# An antibody Fv against a bacterial DUF1858 domain-containing protein

The surface covered by this antibody fragment spanned helices and loops of a bacterial DUF1858 domain-containing protein. It mixed aliphatic patches and small loop residues with aromatic rings, glutamates and an arginine.

Target sequence: MKKKKIEISLESNIMEIIENYPEAIEVFVEYNLPCVGCSAARYESIKDIVAEFGIDGDELIGKIKEGIN

Starting binder: VH: EVQLQQSGPELVQPGASVKISCKTSGYTSISGTMHWVKQSHGKSLEWIGGIIEVVDLTSYKQSFKDKATLTVDKSSSTAYMELNSLTSEDSAVYYCATPDGEYWGQGTLVTVSA VL: DILLTQSPAILSVSPGERVSFSCRASQSIHKYLHWFQQRINGSPRLLIEYADILLSGIPSRFSGSGSGTDFTLTINSVESEDIADYYCQQFNSWNYTFGSGTKLEIK

Folding the sequences together gives this model.
Amino acid sequence: MKKKKIEISLESNIMEIIENYPEAIEVFVEYNLPCVGCSAARYESIKDIVAEFGIDGDELIGKIKEGIN
Amino acid sequence: EVQLQQSGPELVQPGASVKISCKTSGYTSISGTMHWVKQSHGKSLEWIGGIIEVVDLTSYKQSFKDKATLTVDKSSSTAYMELNSLTSEDSAVYYCATPDGEYWGQGTLVTVSA
Amino acid sequence: DILLTQSPAILSVSPGERVSFSCRASQSIHKYLHWFQQRINGSPRLLIEYADILLSGIPSRFSGSGSGTDFTLTINSVESEDIADYYCQQFNSWNYTFGSGTKLEIK
């Protein structure tokens, strides 16, 4: 349980989330988001990806936080 | 330097199976994802599927779900794709590639004899 | 499946000319598009990621533009080493698809 202290919000960068919390990958896969391991993760925030895919950003963030514990 | 080294060409009979390997060196990926691509002679590229090692998930294009099986051996840093029930339509060059498309194996030619 | 239509199938130009490759998607793919080069007997080589970001080590004569459904790869001054097939690829969905390619020939 070495966890870096980053806040997960709509402004969070996708790659930074994955780097600090690899378990978040499972949530992105659950939402059928292709950004796992792809170049979009370097350039997009949660706000960007939820807008592109029509996802509830607060719901996504909540799911990610659940997985972190 | 990152390198993806694939196993050599295969000449096989219809109905057989083949297992292609893809050994990685110098590559570090947070997700452990590897993609596989088919290219028939003179044709475009076709994504087969990908394996996401960190969460033990495999995703396939629907047309390949009953054809291909993707696995990874962490201890040898080697990904595998097995193709079953081969027909002449499976004759192609098969590539492994990193998910961002930055690194590709050299390709493995599979020829299914008539 | 998201269809990527590349045109023309063949571009034939002289060294030093500017060329543009077209890729059109059957639905919006935002900026989730890559451009690849494939020389004869070679593996695909990523040139442009995320529609317009040039990969490290790729000559600056290559550039990409577009979003939504219409995308362009441009070579400002073609060199003989650029003889290859060029493919666009979308990653908007897990069912990734490639265009049929455009062959670049040098006169």
């Amino acid at each position: 349980m070495k966890k870096k202290k980053i806040e997960i919000s709509l402004e969070s960068n996708i790659m930074e989330i994955i780097e600090n919390y690899p378990e978040a990958i499972e949530v992105f896969v659950e939402y059928n988001l292709p950004c796992v391991g792809c170049s979009a993760a370097r350039y997009e925030s949660i706000k960007d990806i939820v807008a592109e895919f029509g996802i509830d950003g607060d719901e996504l963030i909540g799911k990610i936080k659940e997985g972190i514990n | 330097e990152v390198q993806l080294q694939q196993s050599g060409p295969e000449l096989v009979q219809p109905g057989a199976s083949v297992k292609i390997s893809c050994k990685t060196s110098g590559y570090t990926s947070i997700s452990g994802t590897m993609h596989w691509v088919k290219q028939s002679h003179g044709k475009s590229l076709e994504w087969i599927g990908g394996i996401i090692e960190v969460v033990d998930l495999t995703s396939y294009k629907q047309s390949f779900k009953d054809k291909a099986t993707l696995t990874v051996d962490k201890s040898s840093s080697t990904a595998y794709m097995e193709l079953n029930s081969l027909t002449s339509e499976d004759s192609a060059v098969y590539y492994c590639a990193t998910p961002d498309g930055e690194y590709w194996g050299q390709g493995t030619l599979v020829t299914v004899s008539a | 499946d998201i269809l990527l239509t590349q045109s023309p199938a063949i571009l034939s130009v002289s060294p030093g000319e500017r060329v543009s490759f077209s890729c059109r998607a059957s639905q919006s793919i935002h900026k989730y598009l890559h451009w690849f080069q494939q020389r004869i007997n070679g593996s695909p080589r990523l040139l442009i990621e995320y529609a317009d970001i040039l990969l490290s080590g790729i000559p600056s004569r290559f550039s990409g533009s577009g979003s939504g459904t219409d995308f362009t790869l441009t070579i400002n001054s073609v060199e003989s080493e650029d003889i290859a097939d060029y493919y666009c690829q979308q990653f908007n969905s897990w069912n990734y698809t490639f265009g049929s390619g455009t062959k670049l020939e040098i006169k």

HC and LC mark the binder's heavy and light chains, and residues without a prefix belong to the target. Numbering is sequential along each chain. All complexes were modelled, so structures and binding outcomes alike were predictions rather than measurements. Each variant was built on the running best and compared with it.

## HC S31→I

HC S31, which only grazed I25 and V36, became isoleucine. Predicted binding was essentially unchanged, and the starting design stayed. The isoleucine found no lasting partner, so its added hydrophobic surface apparently went unused.

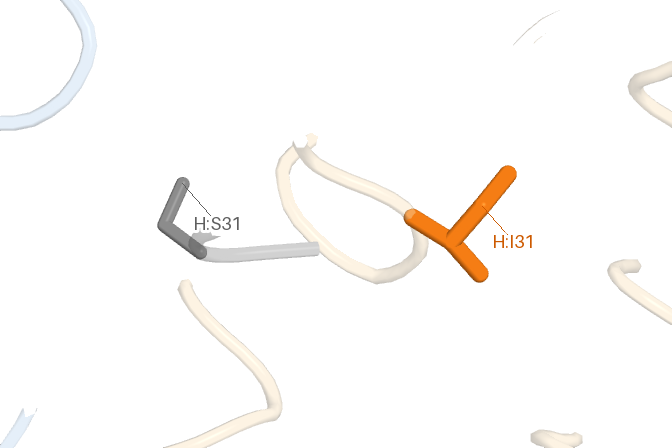
HC S31→I, with the old side chain gray and the new one orange; target residues, blue in close-ups, were too distant to draw. In every panel, a dashed line is a polar contact in that particular model; the discussion ignores those that don't recur across predictions.

## HC L57→A + LC Y32→V

Two side chains shrank: HC L57, which lay against V29, and LC Y32, which touched A40, E44 and F53 and hydrogen-bonded to E44. The pair was predicted to weaken binding and was dropped. Alanine hardly reached V29, and valine kept only A40. Lost packing probably outweighed a new hydrogen bond from LC H34 to S39.

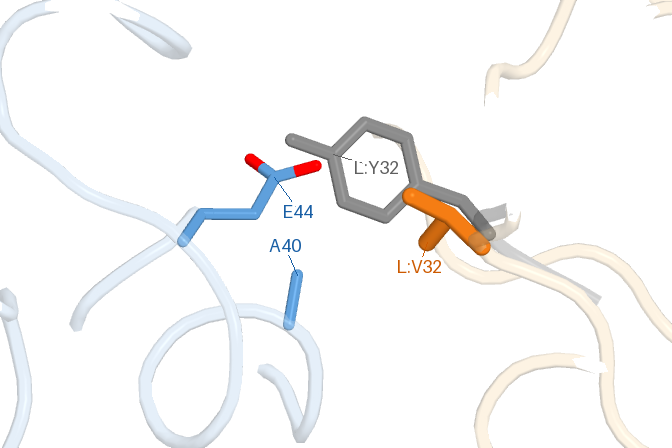
LC Y32→V beside A40 and E44.

## LC Y50→W + LC F91→Y + LC N92→F + LC W94→Y

In CDR-L2, LC Y50 covered A40, Y43 and E44, hydrogen-bonding to the last. In CDR-L3, LC F91 met C38, LC N92 brushed P34 and F53, and LC W94 touched N32 and P34 and bonded to the L33 backbone.

Replacing all four was predicted to strengthen binding, giving a new running best. LC Y91 added A40 and a hydrogen bond to S39, while LC F92 settled against F53. LC W50 kept the packing without the hydrogen bond, and LC Y94 retained only P34. The new hydroxyl bond and ring contact may have outweighed these losses, though no change was isolated.

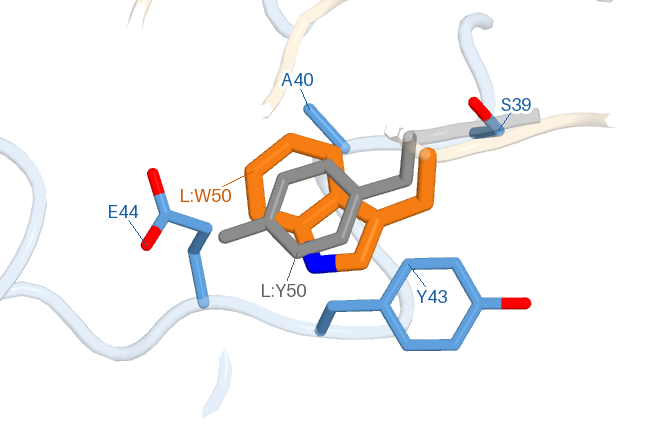
LC Y50→W with S39, A40, Y43 and E44.

## HC L57→R

Arginine replaced the CDR-H2 leucine resting on V29. This change was predicted to strengthen binding and was carried forward. Arginine still lay against V29, HC V55 joined it there and LC F92 reached E52, while LC Y91 lost A40 and LC Y94 lost P34. These mixed shifts did not clearly explain the gain.

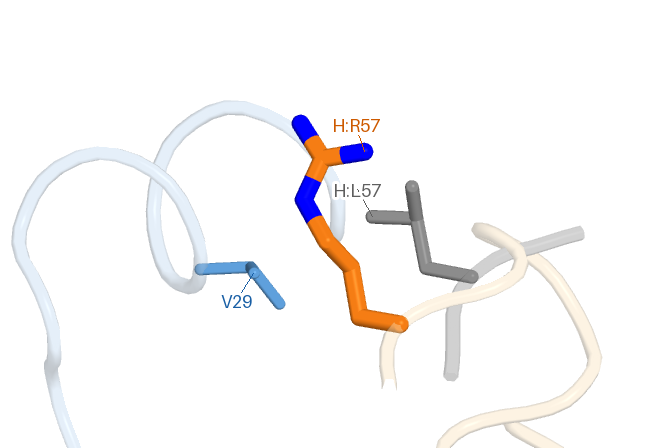
HC L57→R next to V29.

## HC I30→V + LC E49→S

HC I30 touched I18 and E19. The framework residue LC E49 lay against S39 and Y43, with a salt bridge to R42 and a hydrogen bond to Y43. Shortening both was predicted to weaken binding, so neither change was kept. Valine preserved its contacts and added P22, but serine merely skimmed S39. Losing the carboxylate opposite R42 seemed the likelier cause.

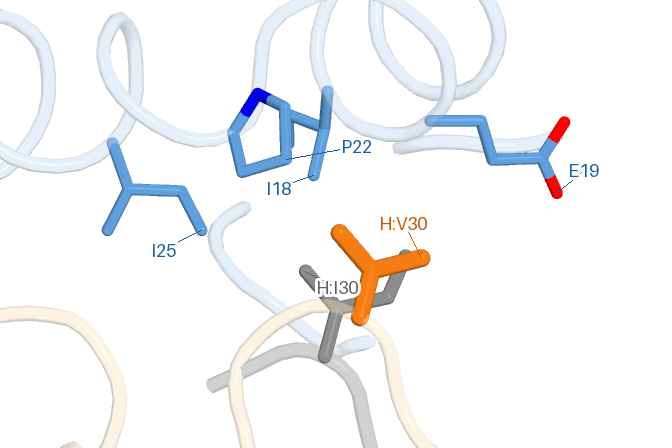
HC I30→V among I18, E19, P22 and I25.

## HC V54→L + LC E49→H + LC W50→I + LC F92→Y

Before these changes, HC V54 touched I25, LC E49 paired with R42, LC W50 covered A40, Y43 and E44, and LC F92 met E52 and F53. The combination was predicted to weaken binding greatly and was discarded. Leucine shifted to P22, histidine bonded to S39 without the salt bridge, isoleucine lost E44 and tyrosine lost E52. Several losses probably compounded.

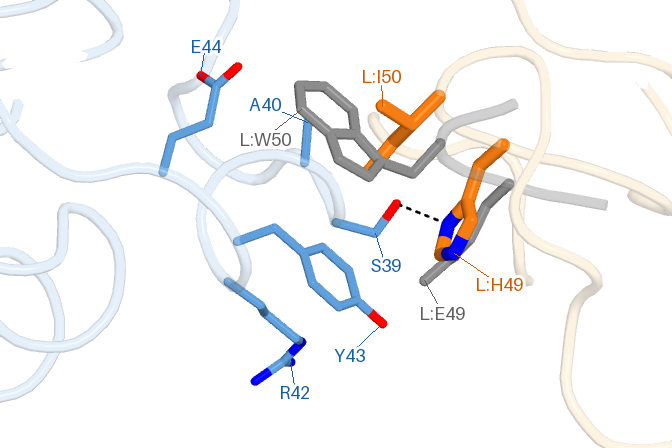
LC W50→I + LC E49→H with S39, A40, R42, Y43 and E44.

## LC I53→K

LC I53, a CDR-L2 neighbour of Y43, became lysine. Predicted binding held level, and isoleucine stayed. Lysine also leaned on Y43, suggesting that its methylene groups could supply similar nonpolar contact.

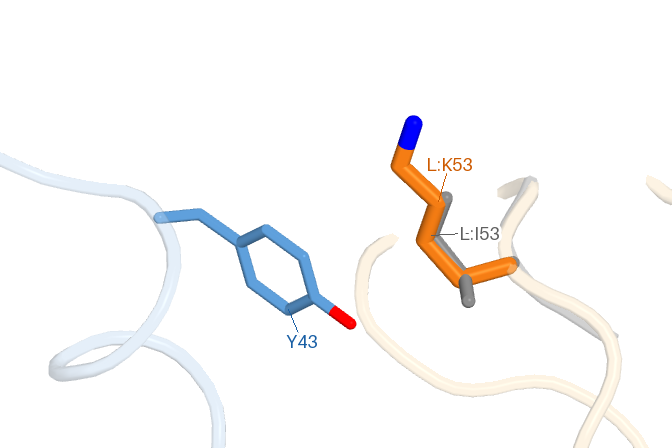
LC I53→K beside Y43.

## LC Y32→T + LC F92→Y

LC Y32 touched A40, E44 and F53 and by now hydrogen-bonded to both E44 and E52; LC F92 met E52 and F53. Their replacement was predicted to weaken binding sharply and was not retained. Threonine made no lasting contact, and the new tyrosine kept only F53. Despite its hydroxyl, threonine was probably too short to reach the glutamates.

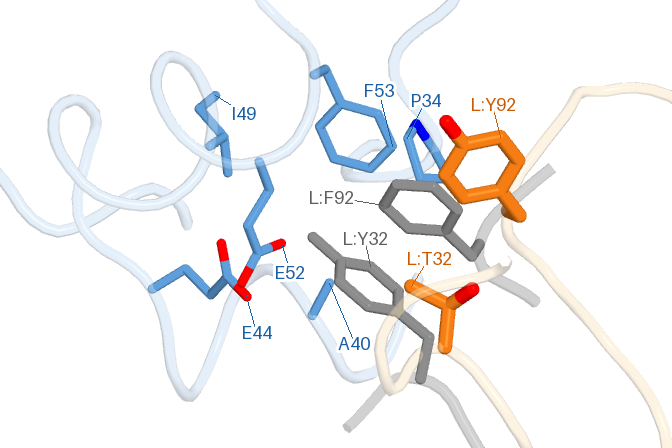
LC Y32→T + LC F92→Y with P34, A40, E44, I49, E52 and F53.

## HC S31→G + HC V55→D + LC Y32→R + LC E49→P

HC S31 grazed I25, V36 and G37, HC V55 touched E26 and V29, LC Y32 bridged E44 and E52, and LC E49 engaged R42 and Y43. Changing all four was predicted to weaken binding severely, and the running best stood. No reliable arrangement emerged, so contacts could not explain the result. Aspartate near E26 and proline in a framework strand were plausible liabilities, alongside the removed tyrosine.

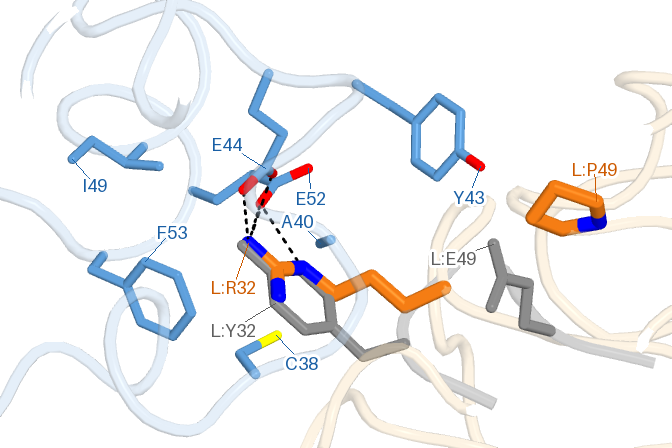
LC Y32→R + LC E49→P with C38, A40, Y43, E44, I49, E52 and F53.

## HC R57→F

Phenylalanine replaced the arginine lying on V29. Binding was predicted to stay much the same, and arginine remained. The ring also covered V29, suggesting that a large side chain mattered more here than positive charge.

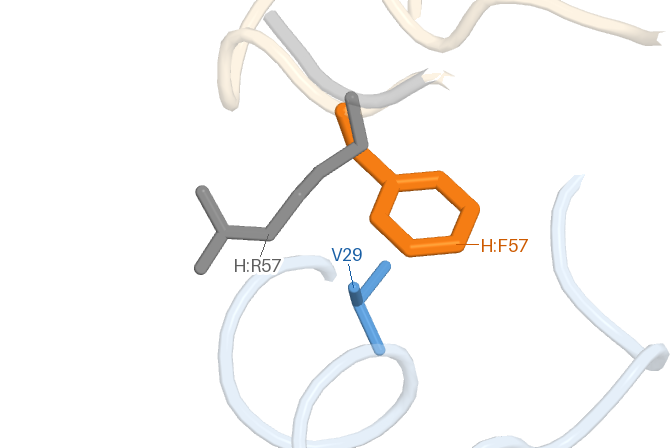
HC R57→F next to V29.

## LC S93→I

LC S93, which had no regular target partner, became isoleucine. The change left predicted binding about where it was and was not adopted. Isoleucine likewise stayed clear of the target, presumably leaving the interface undisturbed.

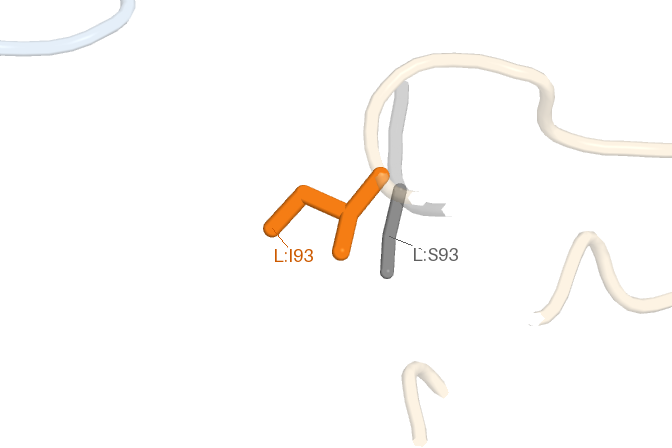
LC S93→I, with no target residue near enough to draw.

## HC S29→F + HC R57→F + LC W50→Y + LC F92→I

HC S29 had no lasting contact, HC R57 touched V29, LC W50 covered A40, Y43 and E44, and LC F92 met E52 and F53. Together the changes were predicted to weaken binding and were set aside. HC F29 reached G37, HC F57 kept V29 and LC Y50 regained its bond to E44, but LC I92 lost E52 and HC I30 lost E19. Smaller light-chain side chains may have fitted less well, though the contacts identified no single cause.

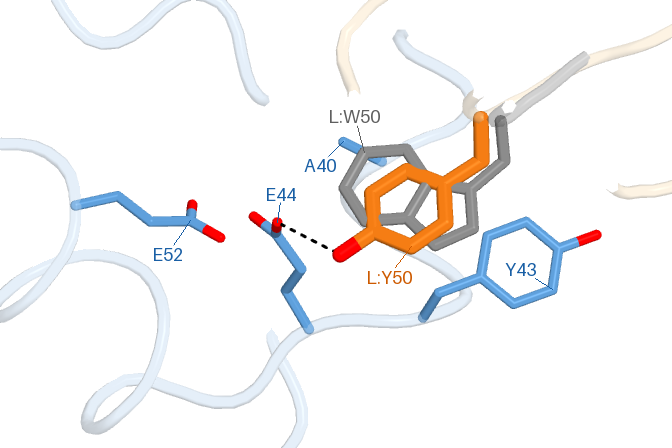
LC W50→Y with A40, Y43, E44 and E52.

## HC P99→D + LC Y96→R

Opposite charges replaced HC P99 in CDR-H3, which skimmed G37 and C38, and LC Y96 in CDR-L3, which rested on P34. The pair was predicted to strengthen binding and entered the running best. Aspartate lay against C38, while arginine only brushed P34. LC Y91 recovered A40, and LC Y94 traded N32 for P34. A closer fit around the target loop may have helped, but neither change could be credited alone.

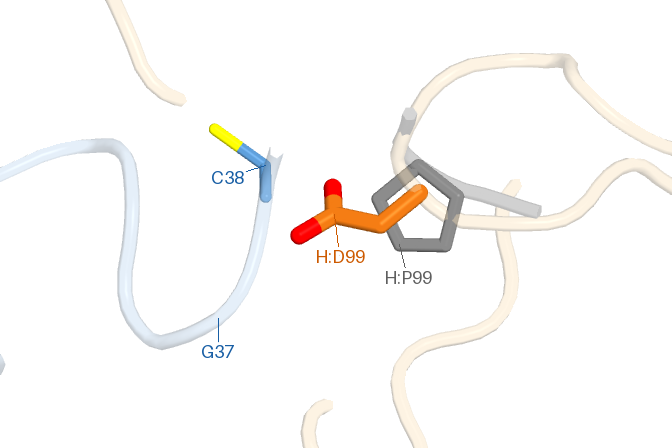
HC P99→D beside G37 and C38.

## LC Y32→G + LC Y94→F

This variant removed the side chain of LC Y32, which engaged A40, E44, E52 and F53, and the hydroxyl of LC Y94, a neighbour of P34. It was predicted to weaken binding greatly and was rejected. The binder could not be placed with confidence. Loss of the LC Y32 ring and hydroxyl was the likelier cause, given earlier replacements there.

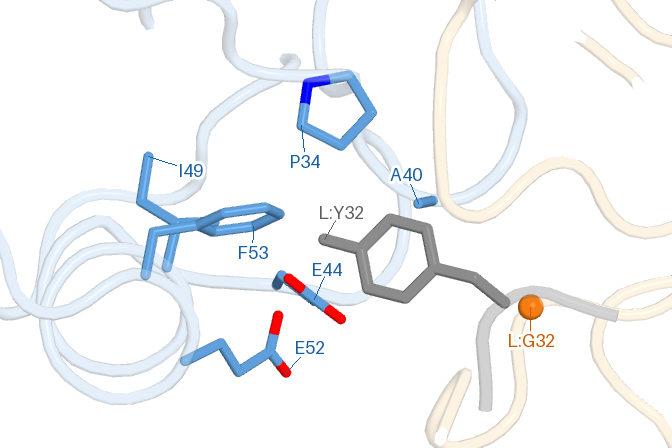
LC Y32→G with P34, A40, E44, I49, E52 and F53.

## LC Y91→D + LC S93→Y

LC Y91 covered C38 and A40 and hydrogen-bonded to S39, while LC S93 lightly touched P34. Replacing them was predicted to weaken binding sharply, leaving the running best in place. LC Y93 reached N32 and F53, but aspartate only grazed P34 and S39, and HC D99 lost C38. A short, charged group probably could not fill the ring's place.

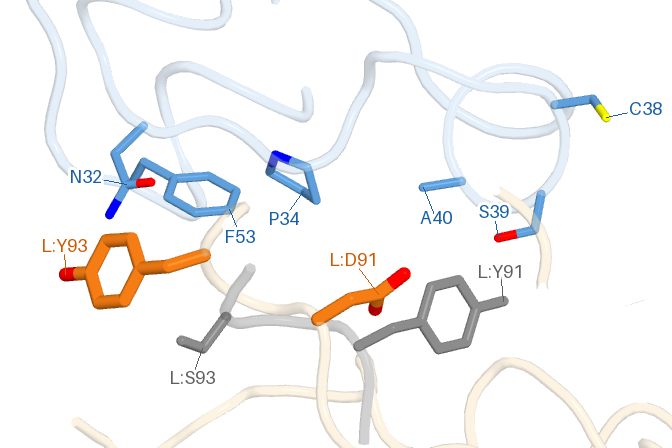
LC Y91→D + LC S93→Y with N32, P34, C38, S39, A40 and F53.

## LC F92→I + LC R96→M

Isoleucine replaced the ring against E52 and F53, and methionine replaced the arginine brushing P34. These changes were predicted to weaken binding and were dropped. Isoleucine held only F53, methionine had no lasting partner, and LC Y32 lost its packing against E44. Either the missing ring or the missing charge could have been responsible.

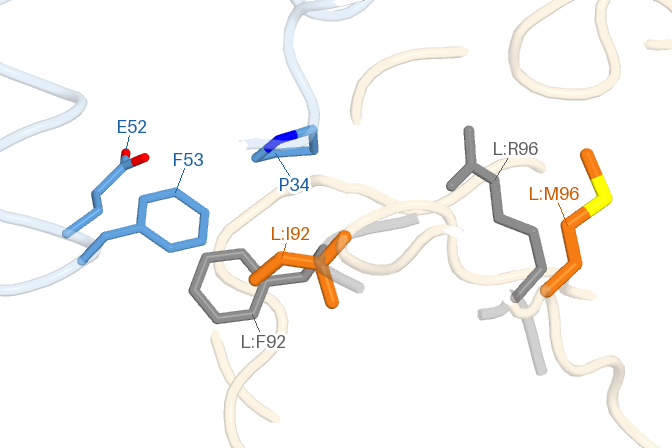
LC F92→I + LC R96→M with P34, E52 and F53.

## What this target wanted from a binder

The overall best carried HC L57→R + HC P99→D + LC Y50→W + LC F91→Y + LC N92→F + LC W94→Y + LC Y96→R. Together these were predicted to strengthen binding greatly over the start, with a confidently modelled interface.

Final binder: VH: EVQLQQSGPELVQPGASVKISCKTSGYTSISGTMHWVKQSHGKSLEWIGGIIEVVDRTSYKQSFKDKATLTVDKSSSTAYMELNSLTSEDSAVYYCATDDGEYWGQGTLVTVSA VL: DILLTQSPAILSVSPGERVSFSCRASQSIHKYLHWFQQRINGSPRLLIEWADILLSGIPSRFSGSGSGTDFTLTINSVESEDIADYYCQQYFSYNRTFGSGTKLEIK

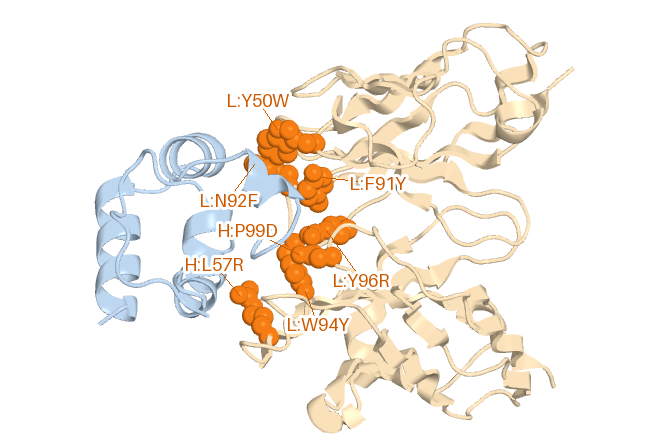
The final complex, with the target pale blue, the binder pale orange and side chains differing from the start as orange spheres.

The predictions favored an aromatic light-chain surface: LC Y32 bonding to E44 and E52, LC Y91 covering C38 and A40 while bonding to S39, LC W50 over A40, Y43 and E44, and LC F92 against E52 and F53. Beside these rings, LC E49 supplied a carboxylate for R42. All these preferences were inferred from combined changes.

On the heavy chain, the predictions favored a large side chain at HC 57 against V29, with arginine and phenylalanine comparable. HC D99 against C38 was favored together with LC R96. Aliphatic HC I30, HC I52, HC V54 and HC V55 completed the interface, though their individual importance was untested.

The predictions argued against replacing LC Y32 or LC E49, or giving up the rings at LC 50, LC 91 and LC 92, since every variant that did so fared worse. Isoleucine at HC 31 or LC 93, where it found nothing to touch, brought no predicted benefit.